# Side-chain replacements in a minibinder against a thioredoxin domain

The target is a thioredoxin domain-containing protein from Neoptera.

Target sequence: MQRLGIQTVRTSRSLLGSRLYTTAPAQEQVVPAAFKVQDHKDFDERVMNSKVPVIVDFFATWCNPCRMLTPRIETVVAEKQGKILLAKVDIDEHTDLALDYHVGSVPVLIAMKDGKVLERIVGLQDTDKLRQFVNKYAE

Starting binder sequence: DPELEREFEEFFFELIRARKKVKEAAGKNPEYAEALERVVDKGYERYERLRAEKDLPDEEILRLVRRAKREFRRRIREADRRYGGRSQ

Backbone model:
């Protein structure tokens, strides 16, 4: 039985020998290092106090470019296997955060580390640009 | 056009601040929150339509954004006047 939480393609081992028949695993896959911010305390703990850099994705459900950007940045961040995280912030759910960070359009990506803004990029970006952006800050 | 971009950003911030009012009112004055939400939803629709406009000159879009902002402010004031004093 597959563990749900997350979805990747590591299930191919379900085939297997020494692990007997319970799941497996879906194994320790590339764990999505992405999460949706639930409230202000969640942002403080998981972004401001993060031990690794965090990309903050400000989005809205009505925003068509956001629907294209978010899967791309999720993929790129997952490639880093926890060396950088992705915090997704719905601006309609978290208006205070959007105002505090001067988010004047969507989508916006902000790279943060040690509670400080390092860089922001505005608008839809292709995956190669996102890799450049993420690689700059992924340790 | 920097002036046009500034007008859009100001409208966006006004919409976000109004969404914040909806959330603050929802537990205390649901009728007010619902009235504000309708105004805010329409404002976002107008904002997005104008942002997506490709066939008009920037000067015309600027005029339309300014009109949309005035209309939004007016409808917020109407909601405030009609329902805003019923917070308890």
């Amino acid at each position: 039985m597959q563990r749900l939480g997350i979805q990747t393609v590591r299930t191919s081992r379900s085939l297997l020998g020494s692990r007997l028949y319970t799941t497996a695993p879906a194994q320790e896959q590339v764990v999505p290092a992405a999460f949706k911010v639930q409230d202000h305390k969640d942002f403080d703990e998981r972004v401001m106090n993060s031990k690794v850099p965090v990309i903050v994705d400000f989005f809205a459900t009505w925003c068509n470019p956001c629907r294209m950007l978010t899967p791309r940045i999720e993929t790129v961040v997952a490639e880093k296997q926890g060396k950088i995280l992705l915090a997704k912030v719905d601006i309609d759910e978290h208006t205070d955060l959007a105002l505090d960070y001067h988010v004047g359009s969507v989508p916006v990506l902000i790279a943060m580390k040690d509670g400080k803004v390092l860089e922001r990029i505005v608008g839809l970006q292709d995956t190669d640009k996102l890799r450049q952006f993420v690689n700059k800050y992924a340790e | 056009d920097p002036e046009l971009e500034r007008e859009f950003e100001e409208f966006f911030f006004e919409l976000i601040r109004a969404r914040k009012k909806v959330k603050e009112a929802a537990g205390k004055n649901p009728e007010y929150a619902e009235a504000l939400e309708r105004v805010v939803d329409k404002g976002y629709e107008r904002y997005e339509r104008l942002r997506a406009e490709k066939d008009l000159p920037d000067e015309e879009i600027l005029r339309l954004v300014r009109r949309a902002k005035r209309e939004f402010r007016r409808r917020i004031r109407e909601a405030d006047r009609r329902y805003g004093g019923r917070s308890q």

All structures and changes in binding described here come from computation, not measurement.

## 1. What does F12S do to predicted binding?

Phe12, on the binder's first helix, lies among the target's Trp62, Ile91 and the loop from Val103 to Val106. With serine in its place, computed binding goes down sharply. The variant has no reliable placement on the target, probably because a small polar side chain cannot cover this largely hydrophobic patch.

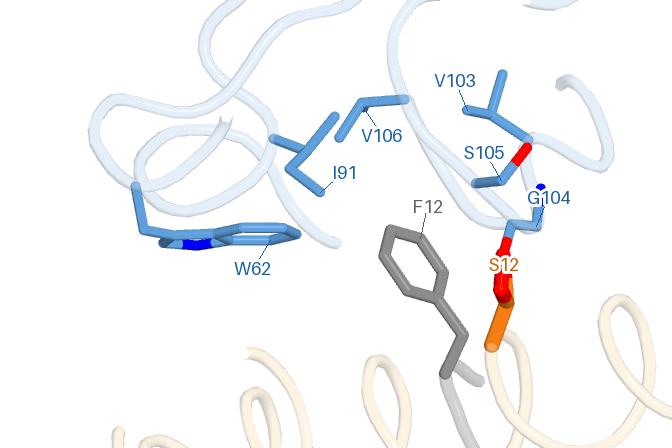
F12S, with the old side chain in gray, the new one in orange, and target Trp62, Ile91 and Val103 to Val106 in blue. Dashes in these pictures mark polar contacts in a single prediction; some don't hold up in repeat predictions, and the text doesn't count them.

## 2. How does F12Y compare with the parent sequence?

This replacement adds a hydroxyl to the ring that meets target Trp62, Ile91 and Val103 to Val106. The variant is a poorer predicted binder. It sits differently, with Tyr12 still against Trp62 and Ile91 but away from the Val103 loop, hydrogen bonding to target Asp92 and the Ile91 backbone. Satisfying the hydroxyl seems to cost the ring its original seat.

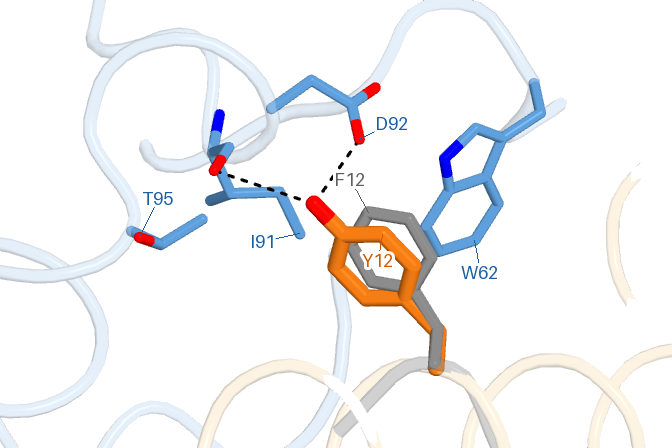
F12Y near target Trp62, Ile91, Asp92 and Thr95, with the parent laid onto the new pose.

## 3. What happens with F13L?

The binder's Phe13 touches target Leu99, His102, Val103 and Gly104. Leucine here is predicted to strengthen binding greatly, and F13L enters the parent sequence.

Leu13 touches only His102 and Gly104. Binder Ile16 now reaches target Ala98, while binder Arg19 and Lys20 stop resting against target Asp92 and Thr95, respectively. A smaller hydrophobic side chain may let the helix settle more comfortably.

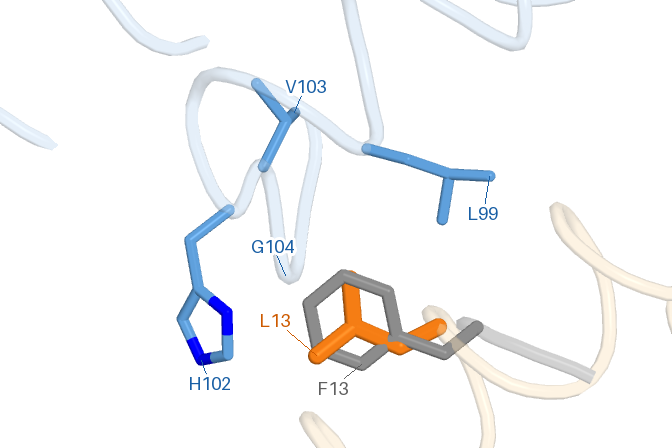
F13L beside target Leu99, His102, Val103 and Gly104.

## 4. What is the effect of R17L?

Arg17, also on the binder's first helix, leans against Leu99 in a target helix. Replacing it with leucine is predicted to be strongly deleterious. Leu17 meets target Thr95 instead, binder Leu13 leaves target His102 and Gly104, and binder Ile16 leaves target Ala98. Although binder Tyr47 gains a hydrogen bond to the Gly104 backbone, the pattern suggests an unfavorable shift of the first helix.

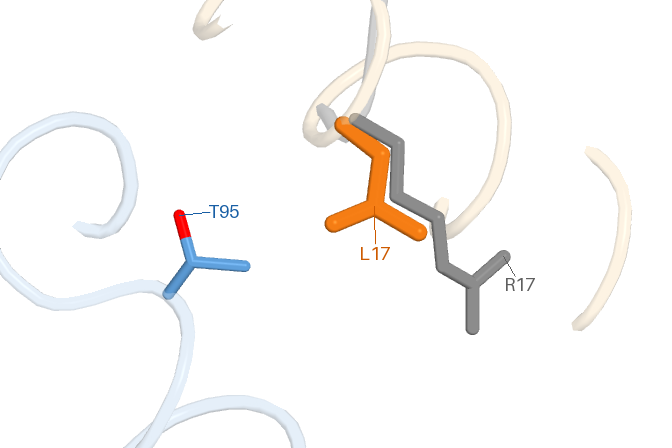
R17L near target Thr95, with the parent laid onto the new pose.

## 5. How does the site respond to F12W?

In the parent sequence, Phe12 contacts target Trp62, Ile91 and Gly104 to Val106. Tryptophan, a larger aromatic, makes a much poorer predicted binder. No dependable bound arrangement emerges, which suggests that the double ring is too bulky for this site.

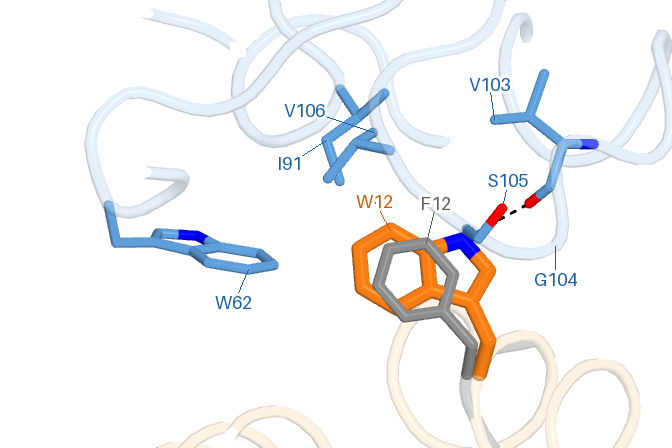
F12W among target Trp62, Ile91 and Val103 to Val106.

## 6. What follows from E9P/R17S/R19N?

Binder Glu9, Arg17 and Arg19 touch target Gly104, Leu99 and Thr95, respectively. Replacing them together is predicted to weaken binding severely, and the variant cannot be placed with confidence. Proline may disturb the helix, and the shorter polar side chains offer less surface than arginine, but these effects cannot be separated here.

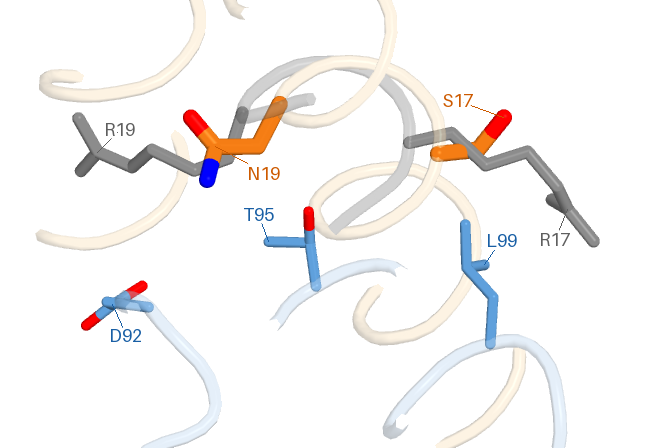
R19N and R17S with target Asp92, Thr95 and Leu99.

## 7. How does E9S/F12L/K20V fare?

Binder Glu9 touches target Gly104, Phe12 occupies the patch around target Trp62 and Ile91, and Lys20 forms a salt bridge with target Asp96. Computed binding goes far down with the three replacements, leaving no trustworthy model of the complex. Losing the aromatic ring and losing the charge pair are both plausible causes, though neither is isolated.

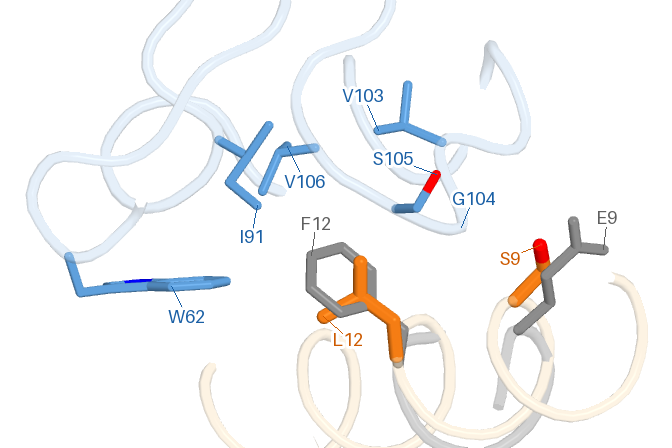
F12L and E9S with target Trp62, Ile91 and Val103 to Val106.

## 8. What does I16N do?

The binder's Ile16 rests against Thr95, Ala98 and Leu99 on the target helix. Asparagine is predicted to be highly deleterious, and the binder's position becomes uncertain. The two side chains are of broadly similar size, so the likely problem is a polar amide facing a mostly nonpolar surface.

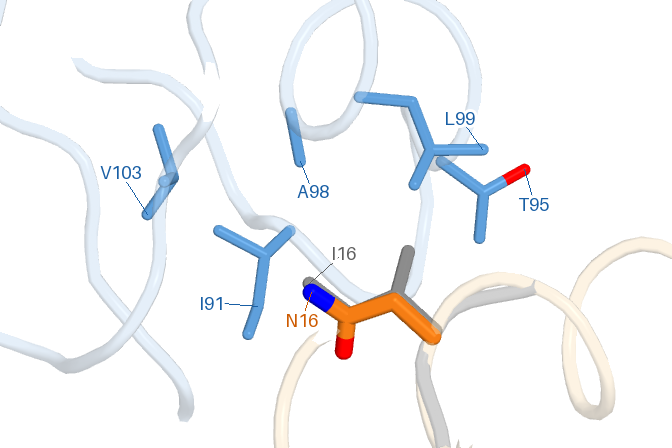
I16N near target Ile91, Thr95, Ala98, Leu99 and Val103, with the variant laid onto the parent's pose.

## 9. What comes of F12I/I16Q/Y47F?

Binder Phe12 and Ile16 cover the target surface around Trp62, Ile91 and Leu99, while Tyr47, on the binder's second helix, only grazes target Gly104 and Ser105. This variant is a far poorer predicted binder. It adopts another pose, in which none of the new side chains keeps a consistent hold on the target. The replacements at 12 and 16 are the likelier causes, given how sensitive those positions are when changed alone.

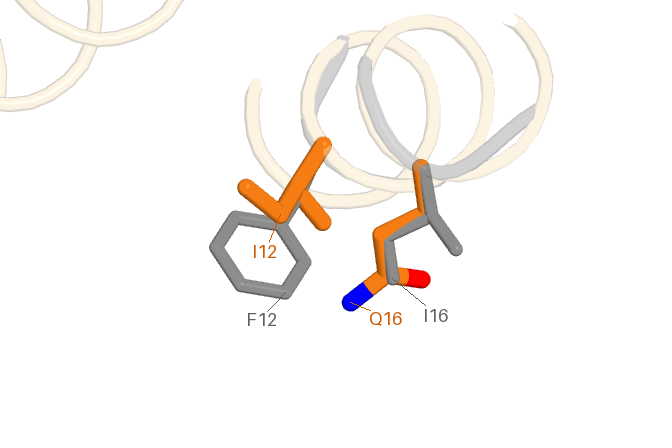
F12I and I16Q, with the parent laid onto the new pose and no target residue near enough to draw.

## 10. What does R19N do on its own?

The parent's Arg19 lies against target Thr95. With asparagine there, computed binding drops steeply. Asn19 hydrogen bonds to target Asp92 but gives up Thr95, and binder Glu48 loses contact with target Trp62. The short amide may offer too little nonpolar surface, a loss that the new hydrogen bond apparently does not repay.

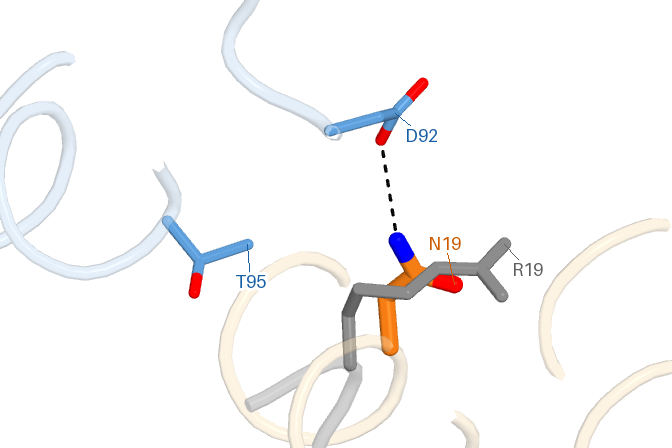
R19N beside target Asp92 and Thr95.

## 11. How does Y44G change the prediction?

Tyr44, on the binder's second helix, sits against target Trp62. Removing its side chain is predicted to weaken binding greatly. Gly44 makes no lasting contact with the target, and binder Leu13 loses target His102. Glycine probably leaves Trp62 less covered and may also loosen the helix.

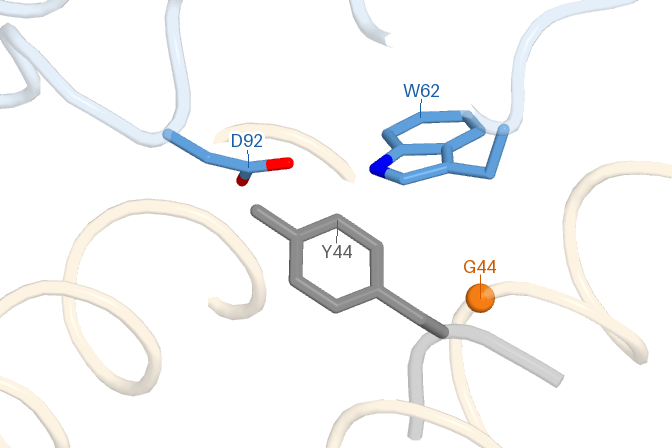
Y44G near target Trp62 and Asp92.

## 12. What happens when F12K introduces a charge?

Lysine takes the place of the binder ring that contacts target Trp62, Ile91 and Gly104 to Val106. The replacement is predicted to be strongly deleterious. The binder moves to a different pose, where Lys12 has no stable partner on the target. Burying a charge in this hydrophobic patch is presumably too costly.

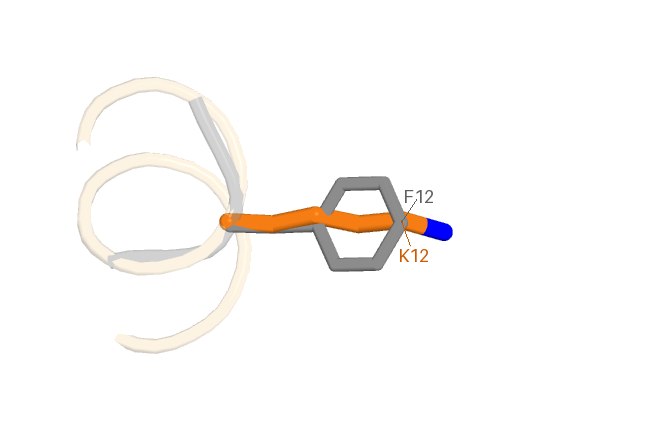
F12K, with the parent laid onto the new pose and no target residue near enough to draw.

## 13. What is the effect of Y47R?

Binder Tyr47 makes only glancing contact with target Gly104 and Ser105. With arginine, computed binding goes up, and Y47R joins F13L in the parent sequence. Arg47 hydrogen bonds to the Gly104 backbone, while binder Leu13 loses its contact with that glycine. A long, flexible hydrogen-bond donor seems well suited to reaching the loop's exposed backbone.

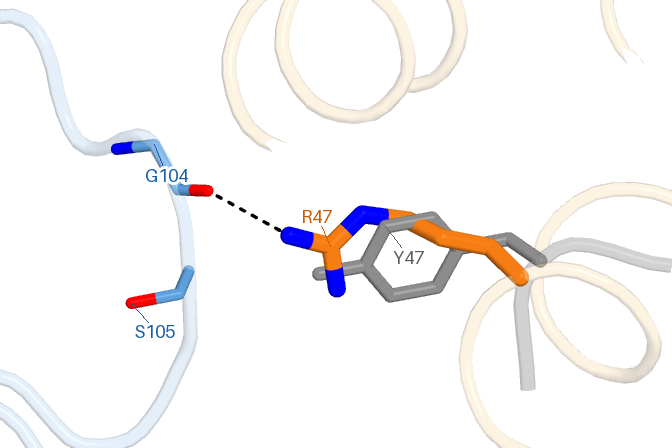
Y47R beside target Gly104 and Ser105.

## 14. How does R19K/K23N/R51H fare?

In the current parent sequence, Arg19 touches target Asp92 and Thr95 and forms a salt bridge with the aspartate. Binder Lys23 hydrogen bonds to the backbone of target Asp92 and Glu93, and binder Arg51 has no regular partner on the target. The combination is predicted to be beneficial, and all three replacements are carried forward.

Lys19 stays against Asp92 and Thr95 without the salt bridge, Asn23 bonds to the Asp92 backbone alone, and His51 remains unengaged. These contacts do not explain the gain, and no single replacement can be credited.

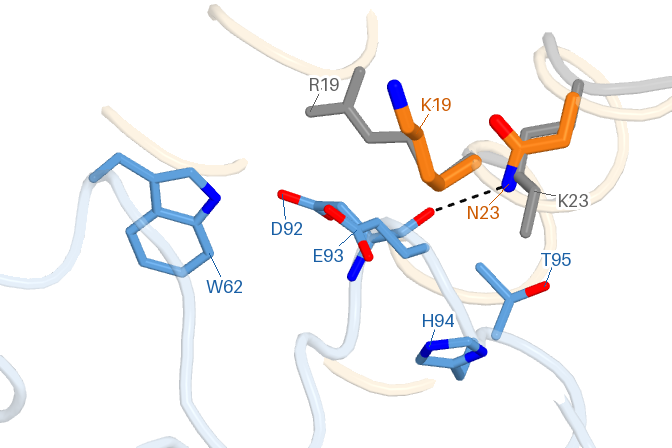
K23N and R19K with target Trp62 and Asp92 to Thr95.

## 15. What does Y44W do?

Binder Tyr44 lies against target Trp62, and this replacement enlarges its ring. It is predicted to weaken binding. Trp44 still meets Trp62, but binder Phe12 no longer does. Binder Ile16 also leaves target Ala98, and binder Arg47 loses its hydrogen bond to target Gly104. The extra bulk appears to keep the local contact at the expense of others.

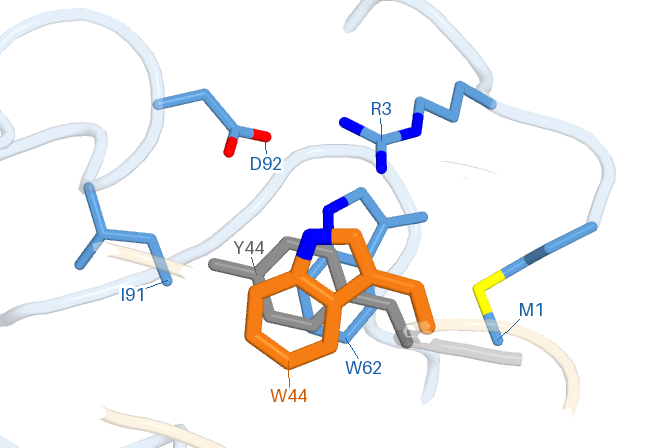
Y44W with target Met1, Arg3, Trp62, Ile91 and Asp92.

## 16. What results from R17I/K19N/E48M?

Binder Arg17 touches target Leu99, Lys19 touches target Asp92 and Thr95, and Glu48 touches target Trp62. Computed binding falls a long way in this variant. Yet Ile17 and Met48 keep the same partners, and Asn19 touches Thr95 while hydrogen bonding to target Arg3 and Asp92. The contacts give no clear explanation, although R17L and R19N point to positions 17 and 19 as possible causes.

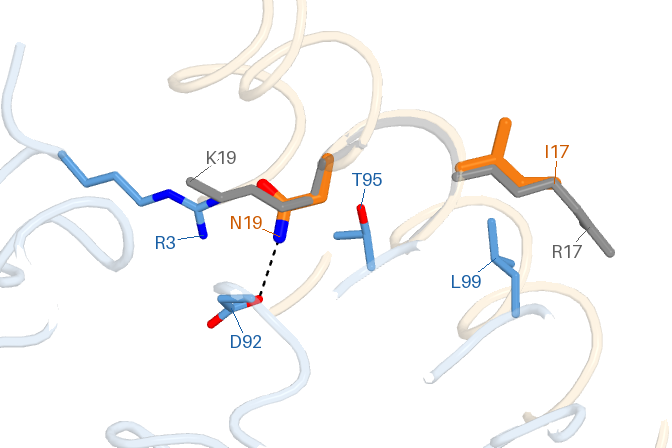
K19N and R17I near target Arg3, Asp92, Thr95 and Leu99, with the parent laid onto the new pose.

## 17. How does K19T compare?

Binder Lys19 rests against target Asp92 and Thr95. Threonine is predicted to be about neutral, so the parent sequence keeps lysine. Thr19 holds the same contacts, though binder Glu48 loses target Trp62. Neither length nor positive charge seems essential here, and threonine's methyl group may supply nonpolar surface that asparagine lacks.

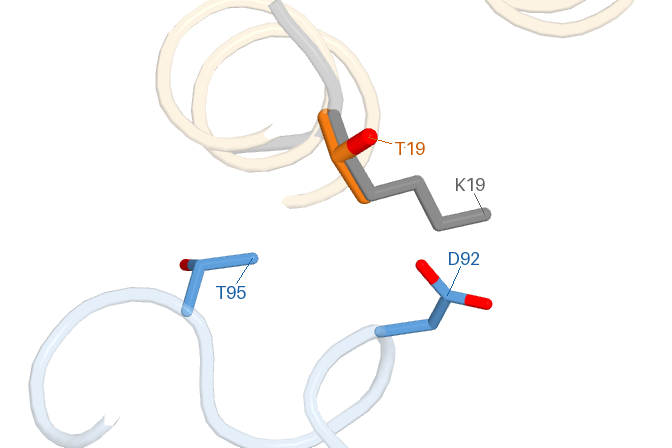
K19T beside target Asp92 and Thr95.

## 18. What happens with E9H?

Glu9, early in the binder's first helix, touches target Gly104. With histidine, computed binding is essentially unchanged, and the replacement is not carried forward. His9 meets the same glycine, which suggests that this contact does not depend on a negative charge.

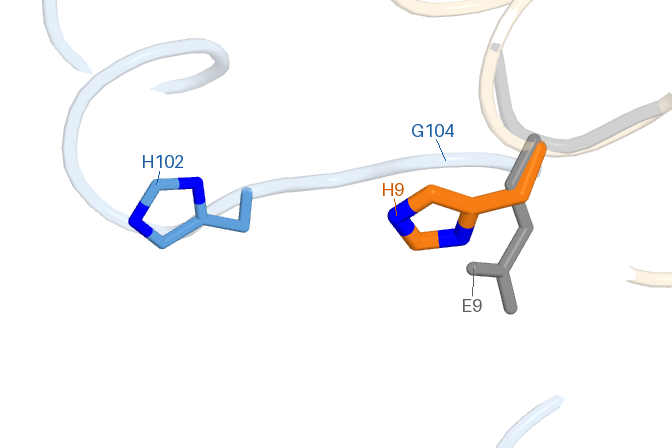
E9H near target His102 and Gly104.

## The resulting design

The best design carries F13L/R19K/K23N/Y47R/R51H. It is a far better predicted binder than the starting sequence, and its interface is modelled with confidence.

Final binder sequence: DPELEREFEEFFLELIRAKKKVNEAAGKNPEYAEALERVVDKGYERRERLHAEKDLPDEEILRLVRRAKREFRRRIREADRRYGGRSQ

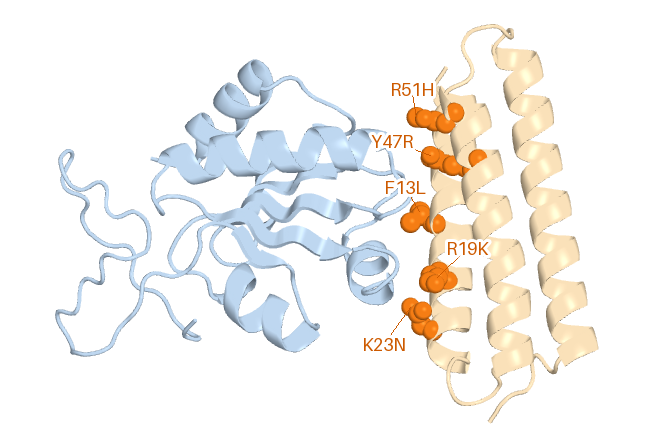
The whole final complex, with the target in pale blue, the binder in pale orange and the side chains that differ from the start as orange spheres.

## What does this target want from a binder?

The predictions favor a closely fitted hydrophobic center on the binder's first helix. Phe12 sits between target Trp62, Ile91 and the Val103 to Val106 loop, and is preferred to serine, lysine, tyrosine and tryptophan. Ile16 supplies a nonpolar side chain for target Thr95, Ala98 and Leu99. At position 13, beside target His102, leucine is much preferred to phenylalanine.

On the second helix, they favor Tyr44 against target Trp62, where glycine seems too small and tryptophan too large, and Arg47 as a hydrogen-bond donor to the target's Gly104 backbone.

Around this center, the favored design keeps Arg17 against target Leu99, Lys20 paired with target Asp96, and Asn23 on the backbone of target Asp92, although positions 20 and 23 are never tested alone. Binder position 19 accepts lysine or threonine, and position 9 glutamate or histidine.

The predictions argue against replacing Phe12 or Tyr44, against asparagine at 16 or 19, and against leucine at 17. They also disfavor gaining a hydrogen bond at the cost of the surrounding packing.